Researcher: The target is a DUF3471 domain-containing protein from Spirosomataceae: MKALFLSALLMYTSAAVSPVSAHNTPNQASAFITADDKELQQYAGTYTFTENGTFQKLTITVEKGELYGQVDSNESYKLVKQSEPDSYKSTSTYGSVYTFTRDPNTKAVTGFRMKIMDYNLEGKKDKQ

The starting nanobody, numbered sequentially along its chain, is: QVQLVESGGGLVQAGGSLRLSCAASRRTVLIAVMAWFRQAPGKEREFVAKIFWLSGTTTYGDSVKGRFTISRDKGKNTVYLQMDSLKPEDTAVYYCAALSLRSLFSDNVEYDYWGQGTQVTVSS

Predicted structure:
């Protein structure tokens, strides 16, 4: 449809109304990824636990400005930013605390430490 | 994989004491909590006490507070239940249970491992 017909609508959206109009496709809301989402993407990906006999994989995802963590094939839980750098607490019942680790030179996220019930576990980010 | 074996049950007079032990063997998974439950004939299983494995933090059922003490020895992979001031109402089969660290990530947290039980009988 022509932009011309929507000229007033566009200016205004109109676009202001237009969150609905702009949503001709189901996922247009994702176009509003904030700077926070981009910052959180540095943590996203899969990680492999150092051998511990219990856990194998951690999956970190970003959804609507929030981090989510999934251990193995269990439920995914929101991770809430803590006051310490790179630190997040799971909203699961017993609340594991993740501290992401970085390469000291590149500052890239390379792994994690996880504290749960006074156990301290760790792992490395999988190569992409 | 955890195998739990209780011991220390028996017959004791009211007012007496017993100490139960539960040895955990074949530990291939991390354990979060060890607990004691009991079940008298015709009754539902009752929570008695639990201990968080690493911290040593304890919680007790109301009917046993002040009389029973749960403890553990991490080196022996063993949890204990010291039962003092025993009453006839304490007569039951006592079960040891363990909650794995893995189970904390499920929607329905239930103890994963159970012992076969040890009988405690308190006579008046």
């Amino acid at each position: 449809m022509k932009a011309l017909f929507l000229s007033a609508l566009l200016m205004y959206t109109s676009a202001a109304v237009s969150p609905v109009s702009a949503h001709n496709t189901p996922n247009q809301a994702s176009a509003f990824i904030t700077a926070d989402d981009k910052e959180l993407q540095q943590y996203a990906g899969t990680y492999t636990f150092t051998e511990n006999g219990t856990f194998q994989k951690l999956t970190i995802t970003v959804e609507k400005g929030e981090l989510y963590g999934q251990v193995d094939s269990n439920e995914s839980y929101k991770l809430v930013k803590q006051s310490e750098p790179d630190s997040y607490k799971s909203t699961s019942t017993y609340g594991s605390v993740y501290t992401f680790t970085r390469d000291p030179n590149t500052k890239a996220v390379t792994g994690f430490r996880m504290k749960i019930m006074d156990y301290n576990l760790e792992g490395k980010k999988d190569k992409q | 994989q955890v195998q739990l074996v209780e011991s220390g049950g028996g017959l004791v007079q009211a007012g007496g004491s017993l100490r139960l032990s539960c040895a955990a063997s074949r530990r291939t998974v991390l354990i979060a909590v060890m607990a004691w439950f009991r079940q008298a004939p015709g009754k539902e299983r009752e929570f008695v006490a639990k201990i968080f494995w690493l911290s040593g933090t304890t919680t007790y059922g109301d009917s046993v507070k002040g009389r029973f003490t749960i403890s553990r020895d991490k080196g022996k992979n063993t949890v204990y239940l010291q039962m003092d001031s025993l009453k006839p109402e304490d007569t039951a089969v006592y079960y040891c249970a363990a909650l794995s660290l893995r189970s904390l990530f499920s929607d329905n947290v239930e103890y994963d491992y159970w012992g076969q039980g040890t009988q405690v009988t308190v006579s008046s």

Modeller: All structures and outcomes here are computed predictions, not measurements.

Researcher: The first variant changes binder leucine 30 to proline in CDR1 and leucine 104 to valine in CDR3. Leu30 contacts the target's Thr54, Tyr119 and Leu121, with a backbone hydrogen bond to Thr54, while Leu104 meets Tyr94, Ile116 and Met117. How do you rate the pair?

Modeller: Beneficial, by prediction, so it becomes the baseline. Of those target contacts, Pro30 keeps Tyr119 and Val104 keeps Ile116 and Met117. The binder shifts, setting its Asp107 against target Tyr77 and adding backbone hydrogen bonds from Ser55 to target Asp118 and from Val109 to target Tyr94. That repositioning may explain the gain, but neither change can be credited alone.

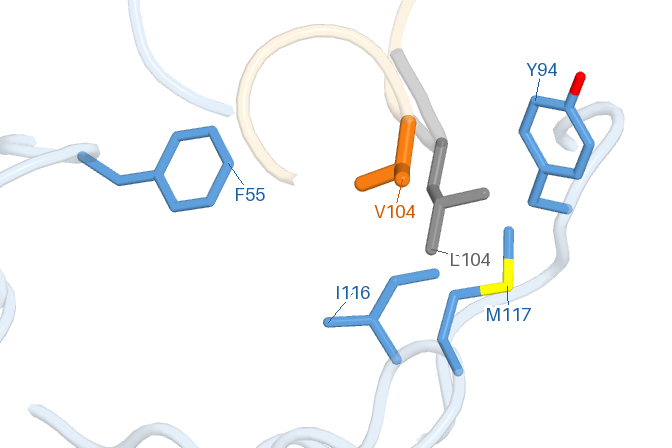
Leucine 104 (gray) to valine (orange), with the old binder laid onto the new pose and target Phe55, Tyr94, Ile116 and Met117 in blue. Here and below, any dashes link polar atoms that lie close in one sampled model; the text goes by what most predictions agree on, which may be fewer bonds.

Researcher: Binder Ser106 in CDR3 only grazes target Asn74 and Tyr94. What does serine 106 to tyrosine do to affinity?

Modeller: It lowers predicted affinity sharply. The binder can no longer be placed reliably, so there are no new contacts to interpret. Possibly the large ring has no room.

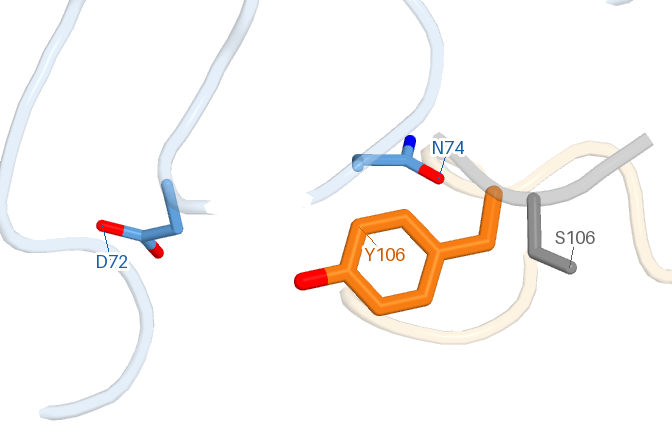
Serine 106 to tyrosine, with target Asp72 and Asn74.

Researcher: Binder Phe105 in CDR3 rests against target Phe55, Val71, Asn74 and Met114. Is phenylalanine 105 to leucine predicted to strengthen or weaken binding?

Modeller: Neither; predicted binding stays about the same, and the baseline stands. Leu105 keeps Phe55 and Met114, trades Val71 for target Ile116, and hydrogen-bonds through its backbone to Asn74. Its neighbours gain contacts, but binder Val109 loses its bond to target Tyr94, so the effects may cancel.

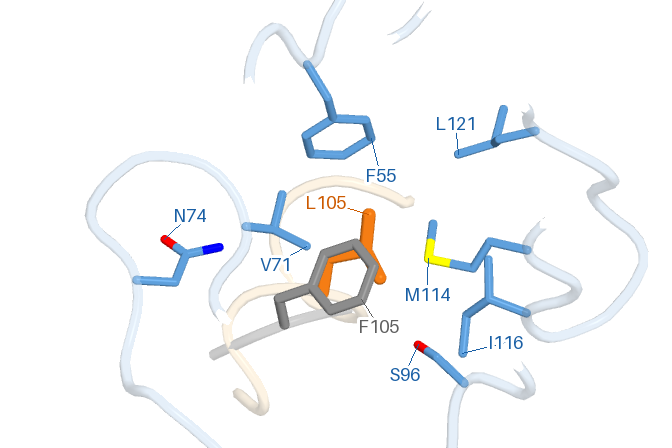
Phenylalanine 105 to leucine, with target Phe55, Val71, Asn74, Met114 and Ile116.

Researcher: Binder Leu101, also in CDR3, lies against the target's Phe55 and Tyr119. Is binding lost with leucine 101 to valine?

Modeller: Yes, predicted binding declines steeply. Valine still touches both rings, but the binder moves. Despite new backbone bonds elsewhere, its Pro30 and Ile31 lose their contacts with Tyr119. The shorter side chain may reach the rings only by displacing the loops.

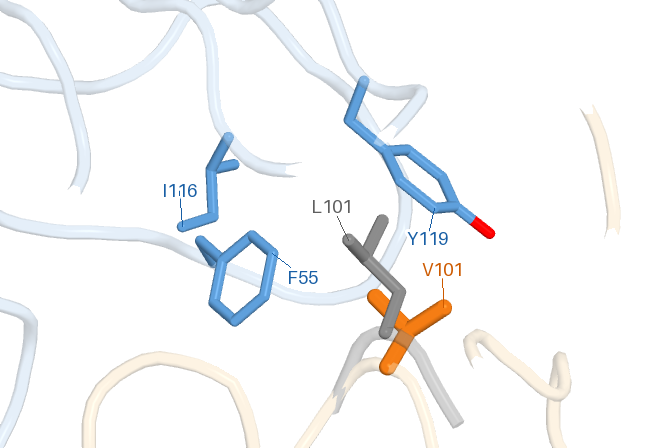
Leucine 101 to valine, with target Phe55, Ile116 and Tyr119.

Researcher: Binder Asp107 in CDR3 hydrogen-bonds to target Tyr77 and Thr93 but sits near Glu75, another negative charge. Does aspartate 107 to glycine weaken binding?

Modeller: Yes, it is predicted to, severely, and no dependable bound arrangement emerges. Glycine removes the carboxylate and loosens the backbone, which probably outweighs any relief from repulsion.

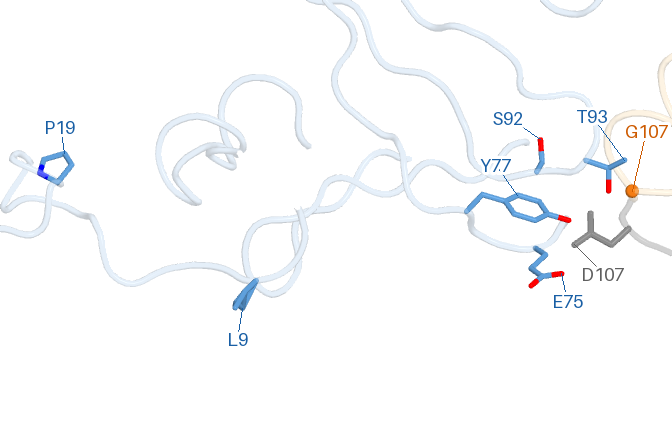
Aspartate 107 to glycine, with target Glu75, Tyr77, Ser92 and Thr93.

Researcher: Binder Phe105 still contacts target Phe55, Val71, Asn74 and Met114. Rate phenylalanine 105 to methionine.

Modeller: Strongly beneficial in the prediction, and this is the new baseline. Met105 touches target Phe55, Val71, Met114 and Ile116, with a backbone hydrogen bond to Asn74. The binder resettles, its Pro30 and Arg102 engaging target Thr54 and its Val104 reaching Tyr94, while Ser55 and Val109 lose their backbone bonds. A flexible chain may fit this hydrophobic patch better, reaching both Val71 and Ile116 where the baseline's phenylalanine and the leucine variant each reach one.

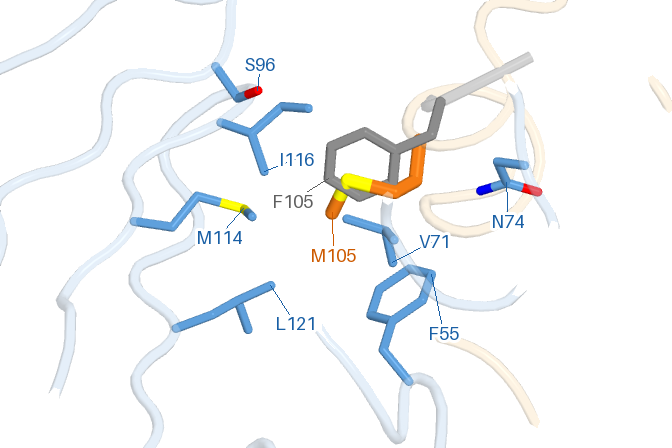
Phenylalanine 105 to methionine, with target Phe55, Val71, Asn74, Met114 and Ile116.

Researcher: Binder Ser106 now hydrogen-bonds to target Asn74. What does serine 106 to alanine do to affinity?

Modeller: Nothing meaningful; computed affinity holds steady, and serine stays. Alanine only brushes target Asn74 and Tyr77, suggesting that the hydroxyl's bond is worth little.

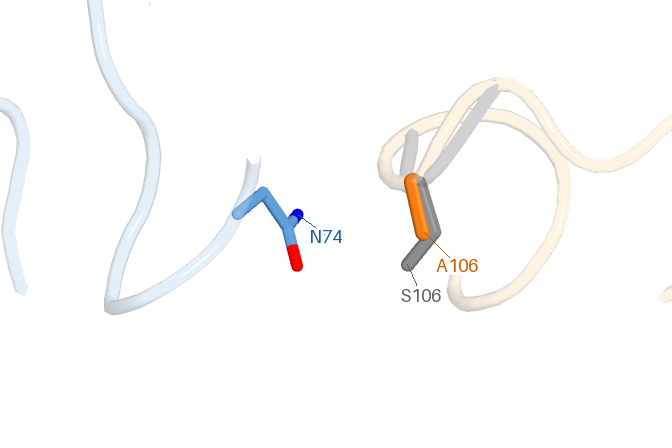
Serine 106 to alanine, with target Asn74.

Researcher: In CDR2, binder Phe52 leans on target Met117. Is phenylalanine 52 to arginine predicted to strengthen or weaken binding?

Modeller: It is predicted to strengthen it, and the change joins the baseline. Arg52 keeps the Met117 contact and adds a salt bridge to target Asp118. Its long stem and positive tip probably suit a hydrophobic residue beside an acidic one.

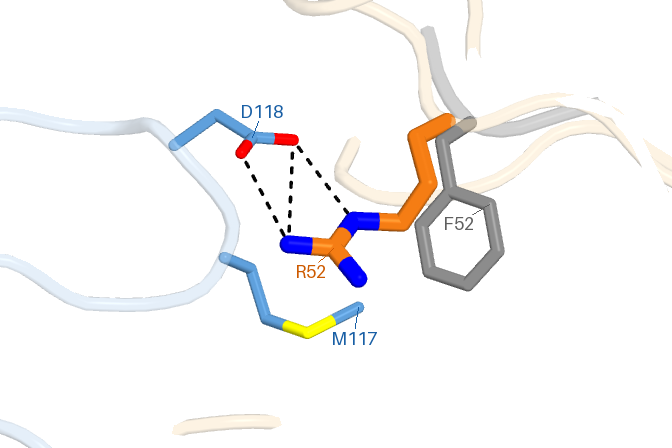
Phenylalanine 52 to arginine, with target Met117 and Asp118.

Researcher: Binder Leu54 in CDR2 touches target Asp118 and Tyr119. Is binding lost with leucine 54 to methionine?

Modeller: No, modelled binding is preserved, though the baseline keeps leucine. Methionine meets the same two residues, so its length seems to add nothing. Elsewhere, binder Ser106 gains a bond to target Asn74, while Met105 loses target Ile116.

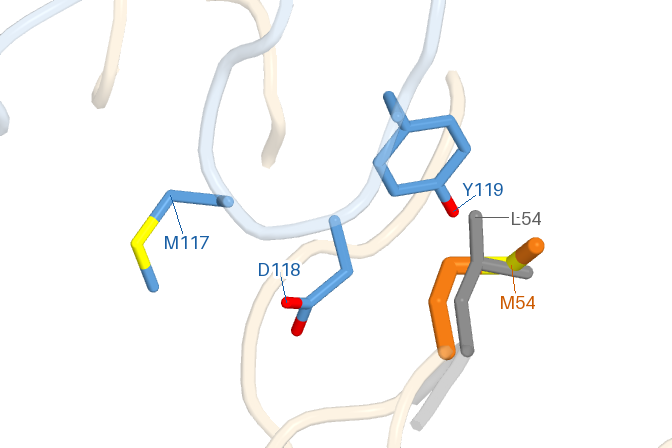
Leucine 54 to methionine, with target Met117, Asp118 and Tyr119.

Researcher: Binder Arg52 contacts target Met117 and pairs with Asp118. Does arginine 52 to tyrosine weaken binding?

Modeller: Yes, it is expected to. Tyrosine retains Met117 but gives up the salt bridge. Both aromatic residues fare worse than arginine here, which points to the charge as the useful feature.

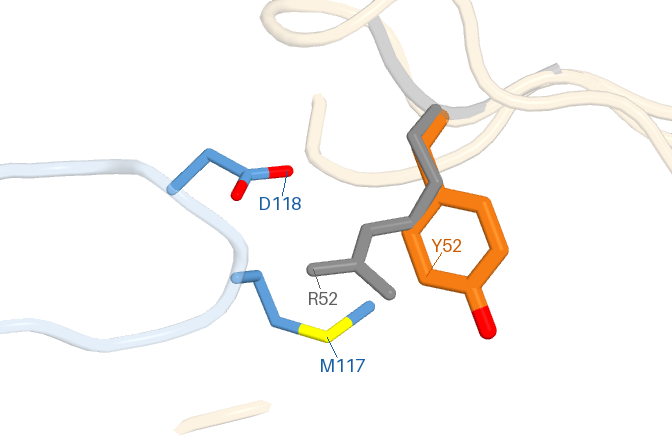
Arginine 52 to tyrosine, with target Met117 and Asp118.

Researcher: Rate binder leucine 54 to alanine, which trims the side chain lying against target Asp118 and Tyr119.

Modeller: Neutral, most likely, so the baseline is unchanged. Even alanine touches both in the model, suggesting that leucine's outer atoms contribute little. Target Ile116 exchanges a contact with binder Met105 for one with Leu101.

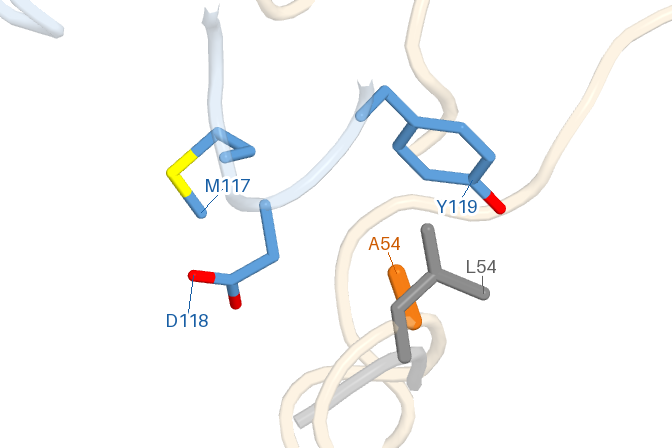
Leucine 54 to alanine, with target Met117, Asp118 and Tyr119.

Researcher: At that same contact with target Asp118 and Tyr119, what does leucine 54 to valine do to affinity?

Modeller: Predicted affinity holds steady, and leucine remains. Valine keeps both partners, with the same exchange at target Ile116. The position appears tolerant of both size and branching.

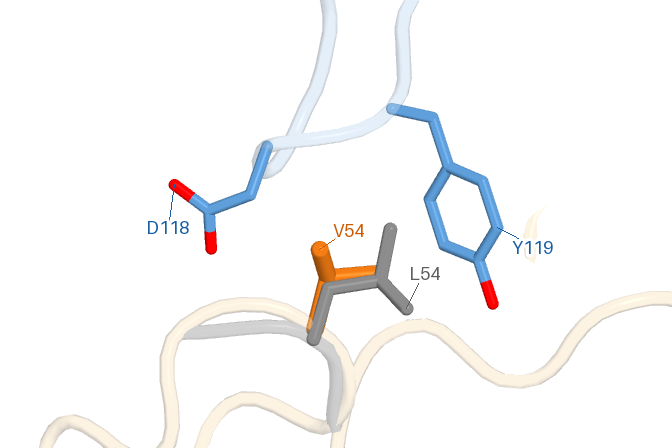
Leucine 54 to valine, with target Asp118 and Tyr119.

Researcher: In the current baseline, binder Ser106 only skims target Asn74 and Tyr77. Is serine 106 to alanine predicted to strengthen or weaken binding here?

Modeller: Neither; the prediction is about the same, and serine is retained. Alanine makes equally faint contact with both, again implying that the hydroxyl is dispensable.

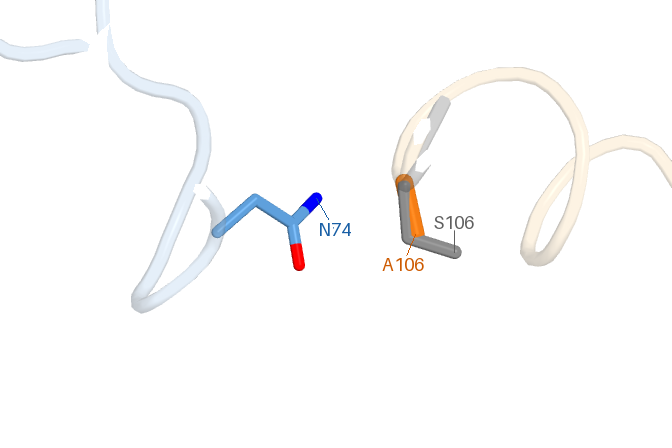
Serine 106 to alanine, with target Asn74.

Researcher: Binder Ala32 in CDR1 sits against target Met117. Is binding lost with alanine 32 to glycine?

Modeller: Yes, predicted binding declines. Glycine hardly reaches Met117, although binder Val33 and Leu101 now contact it. They apparently cannot make up for the missing methyl group or the more flexible backbone.

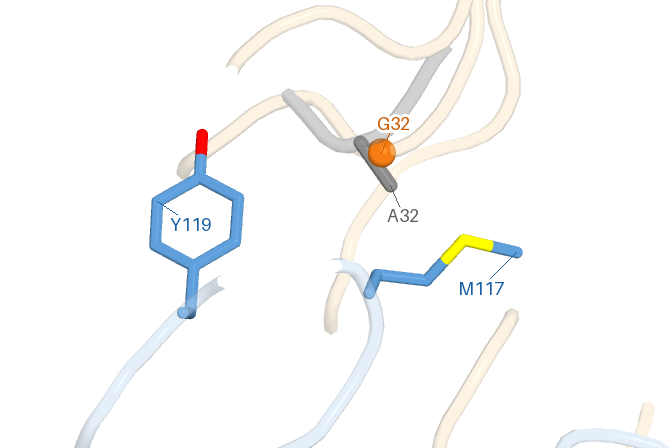
Alanine 32 to glycine, with target Met117 and Tyr119.

Researcher: Binder Ser55 in CDR2 touches and hydrogen-bonds to target Asp118, while Val109 in CDR3 grazes target Thr93 and Tyr94. Does serine 55 to tyrosine, together with valine 109 to histidine, weaken binding?

Modeller: Yes, in the prediction it does. Tyr55 touches Asp118 without the hydrogen bond, while His109 contacts and hydrogen-bonds to Thr93. Losing serine's bond may be the cost, but the two changes cannot be separated.

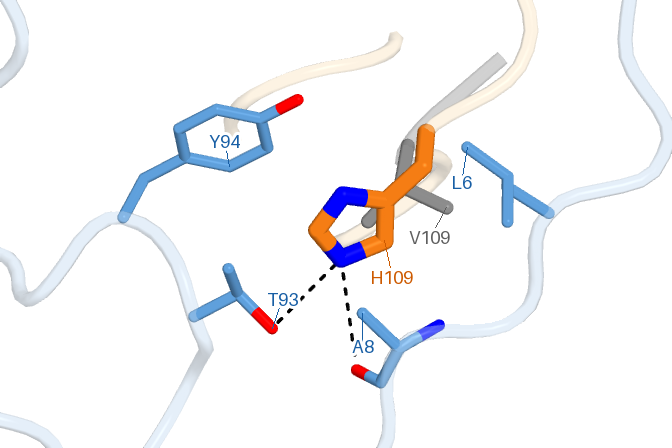
Valine 109 to histidine, with target Thr93 and Tyr94 and the old binder laid onto the new pose.

Researcher: Binder Leu101 rests on target Phe55 and Tyr119. Rate leucine 101 to arginine.

Modeller: Very harmful, by prediction. Arginine keeps only Tyr119 and the binder shifts. Some contacts form elsewhere, but its Pro30 leaves target Thr54 and Tyr119, and its Leu99 leaves Tyr94. A long, charged side chain probably fits this aromatic patch poorly.

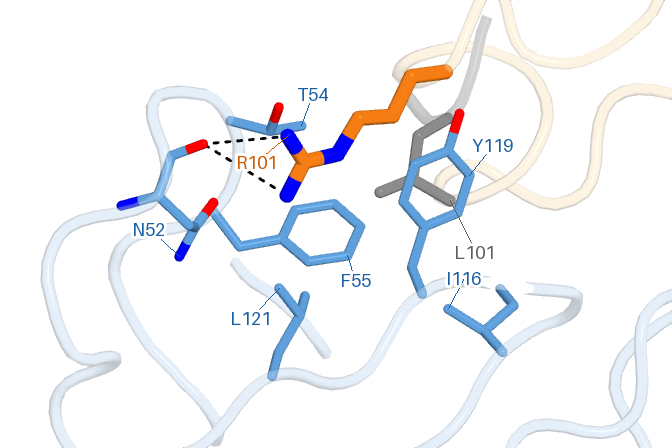
Leucine 101 to arginine, with target Thr54, Phe55, Ile116 and Tyr119.

Researcher: Binder Leu99 in CDR3 lies against target Tyr94. What does leucine 99 to asparagine do to affinity?

Modeller: It lowers the expected affinity. Asparagine scarcely meets Tyr94, and a polar amide is likely a poor substitute for leucine's hydrophobic contact with the ring.

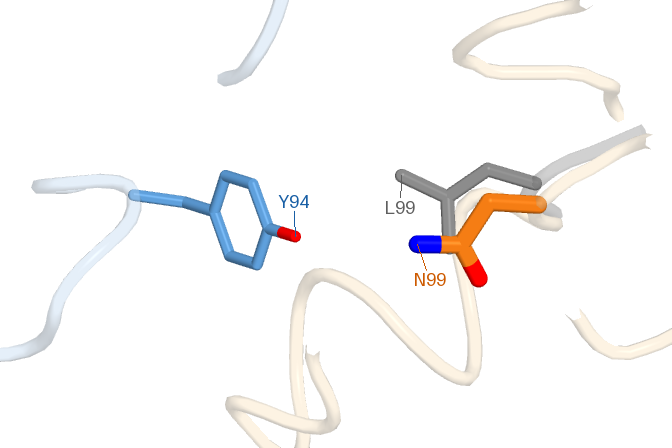
Leucine 99 to asparagine, with target Tyr94.

Researcher: With Met105 and Arg52 in the binder, Leu101 still touches target Phe55 and Tyr119. Is leucine 101 to valine now predicted to strengthen or weaken binding?

Modeller: It is predicted to weaken it. Valine keeps both partners, so the contacts alone do not explain the loss. The binder again moves, perhaps to accommodate the shorter side chain.

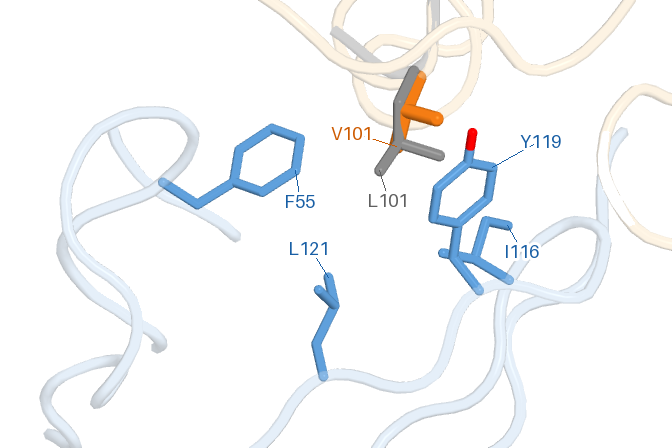
Leucine 101 to valine, with target Phe55, Ile116, Tyr119 and Leu121.

Researcher: Which design is best overall?

Modeller: The one combining leucine 30 to proline, phenylalanine 52 to arginine, leucine 104 to valine and phenylalanine 105 to methionine. It is predicted to bind far better than the start, with a confidently modelled interface.

Its sequence is: QVQLVESGGGLVQAGGSLRLSCAASRRTVPIAVMAWFRQAPGKEREFVAKIRWLSGTTTYGDSVKGRFTISRDKGKNTVYLQMDSLKPEDTAVYYCAALSLRSVMSDNVEYDYWGQGTQVTVSS

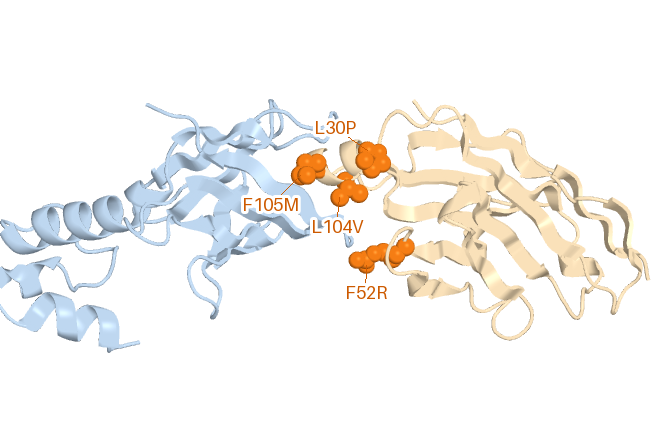
The final complex, with the target pale blue, the binder pale orange and side chains that differ from the start as orange spheres.

Researcher: What does this target want from a binder?

Modeller: The predictions favor a hydrophobic CDR3 core: methionine at 105 against target Phe55, Val71, Met114 and Ile116, leucine at 101 against Phe55 and Tyr119, and leucine at 99 against Tyr94. Binder Pro30 and Val104 are supported only as a pair.

Around that core, they favor alanine at 32 against target Met117, arginine at 52 to pair with Asp118, and aspartate at 107 to hydrogen-bond with Tyr77 and Thr93. Serine at 55 may also help hold Asp118. Binder position 54 accepts several aliphatic side chains, and 106 accepts serine or alanine.

In the binder, they argue against shortening or charging 101, a polar residue such as asparagine at 99, glycine at 32 or 107, a bulky ring at 106, and trading the positive charge at 52 for an aromatic ring.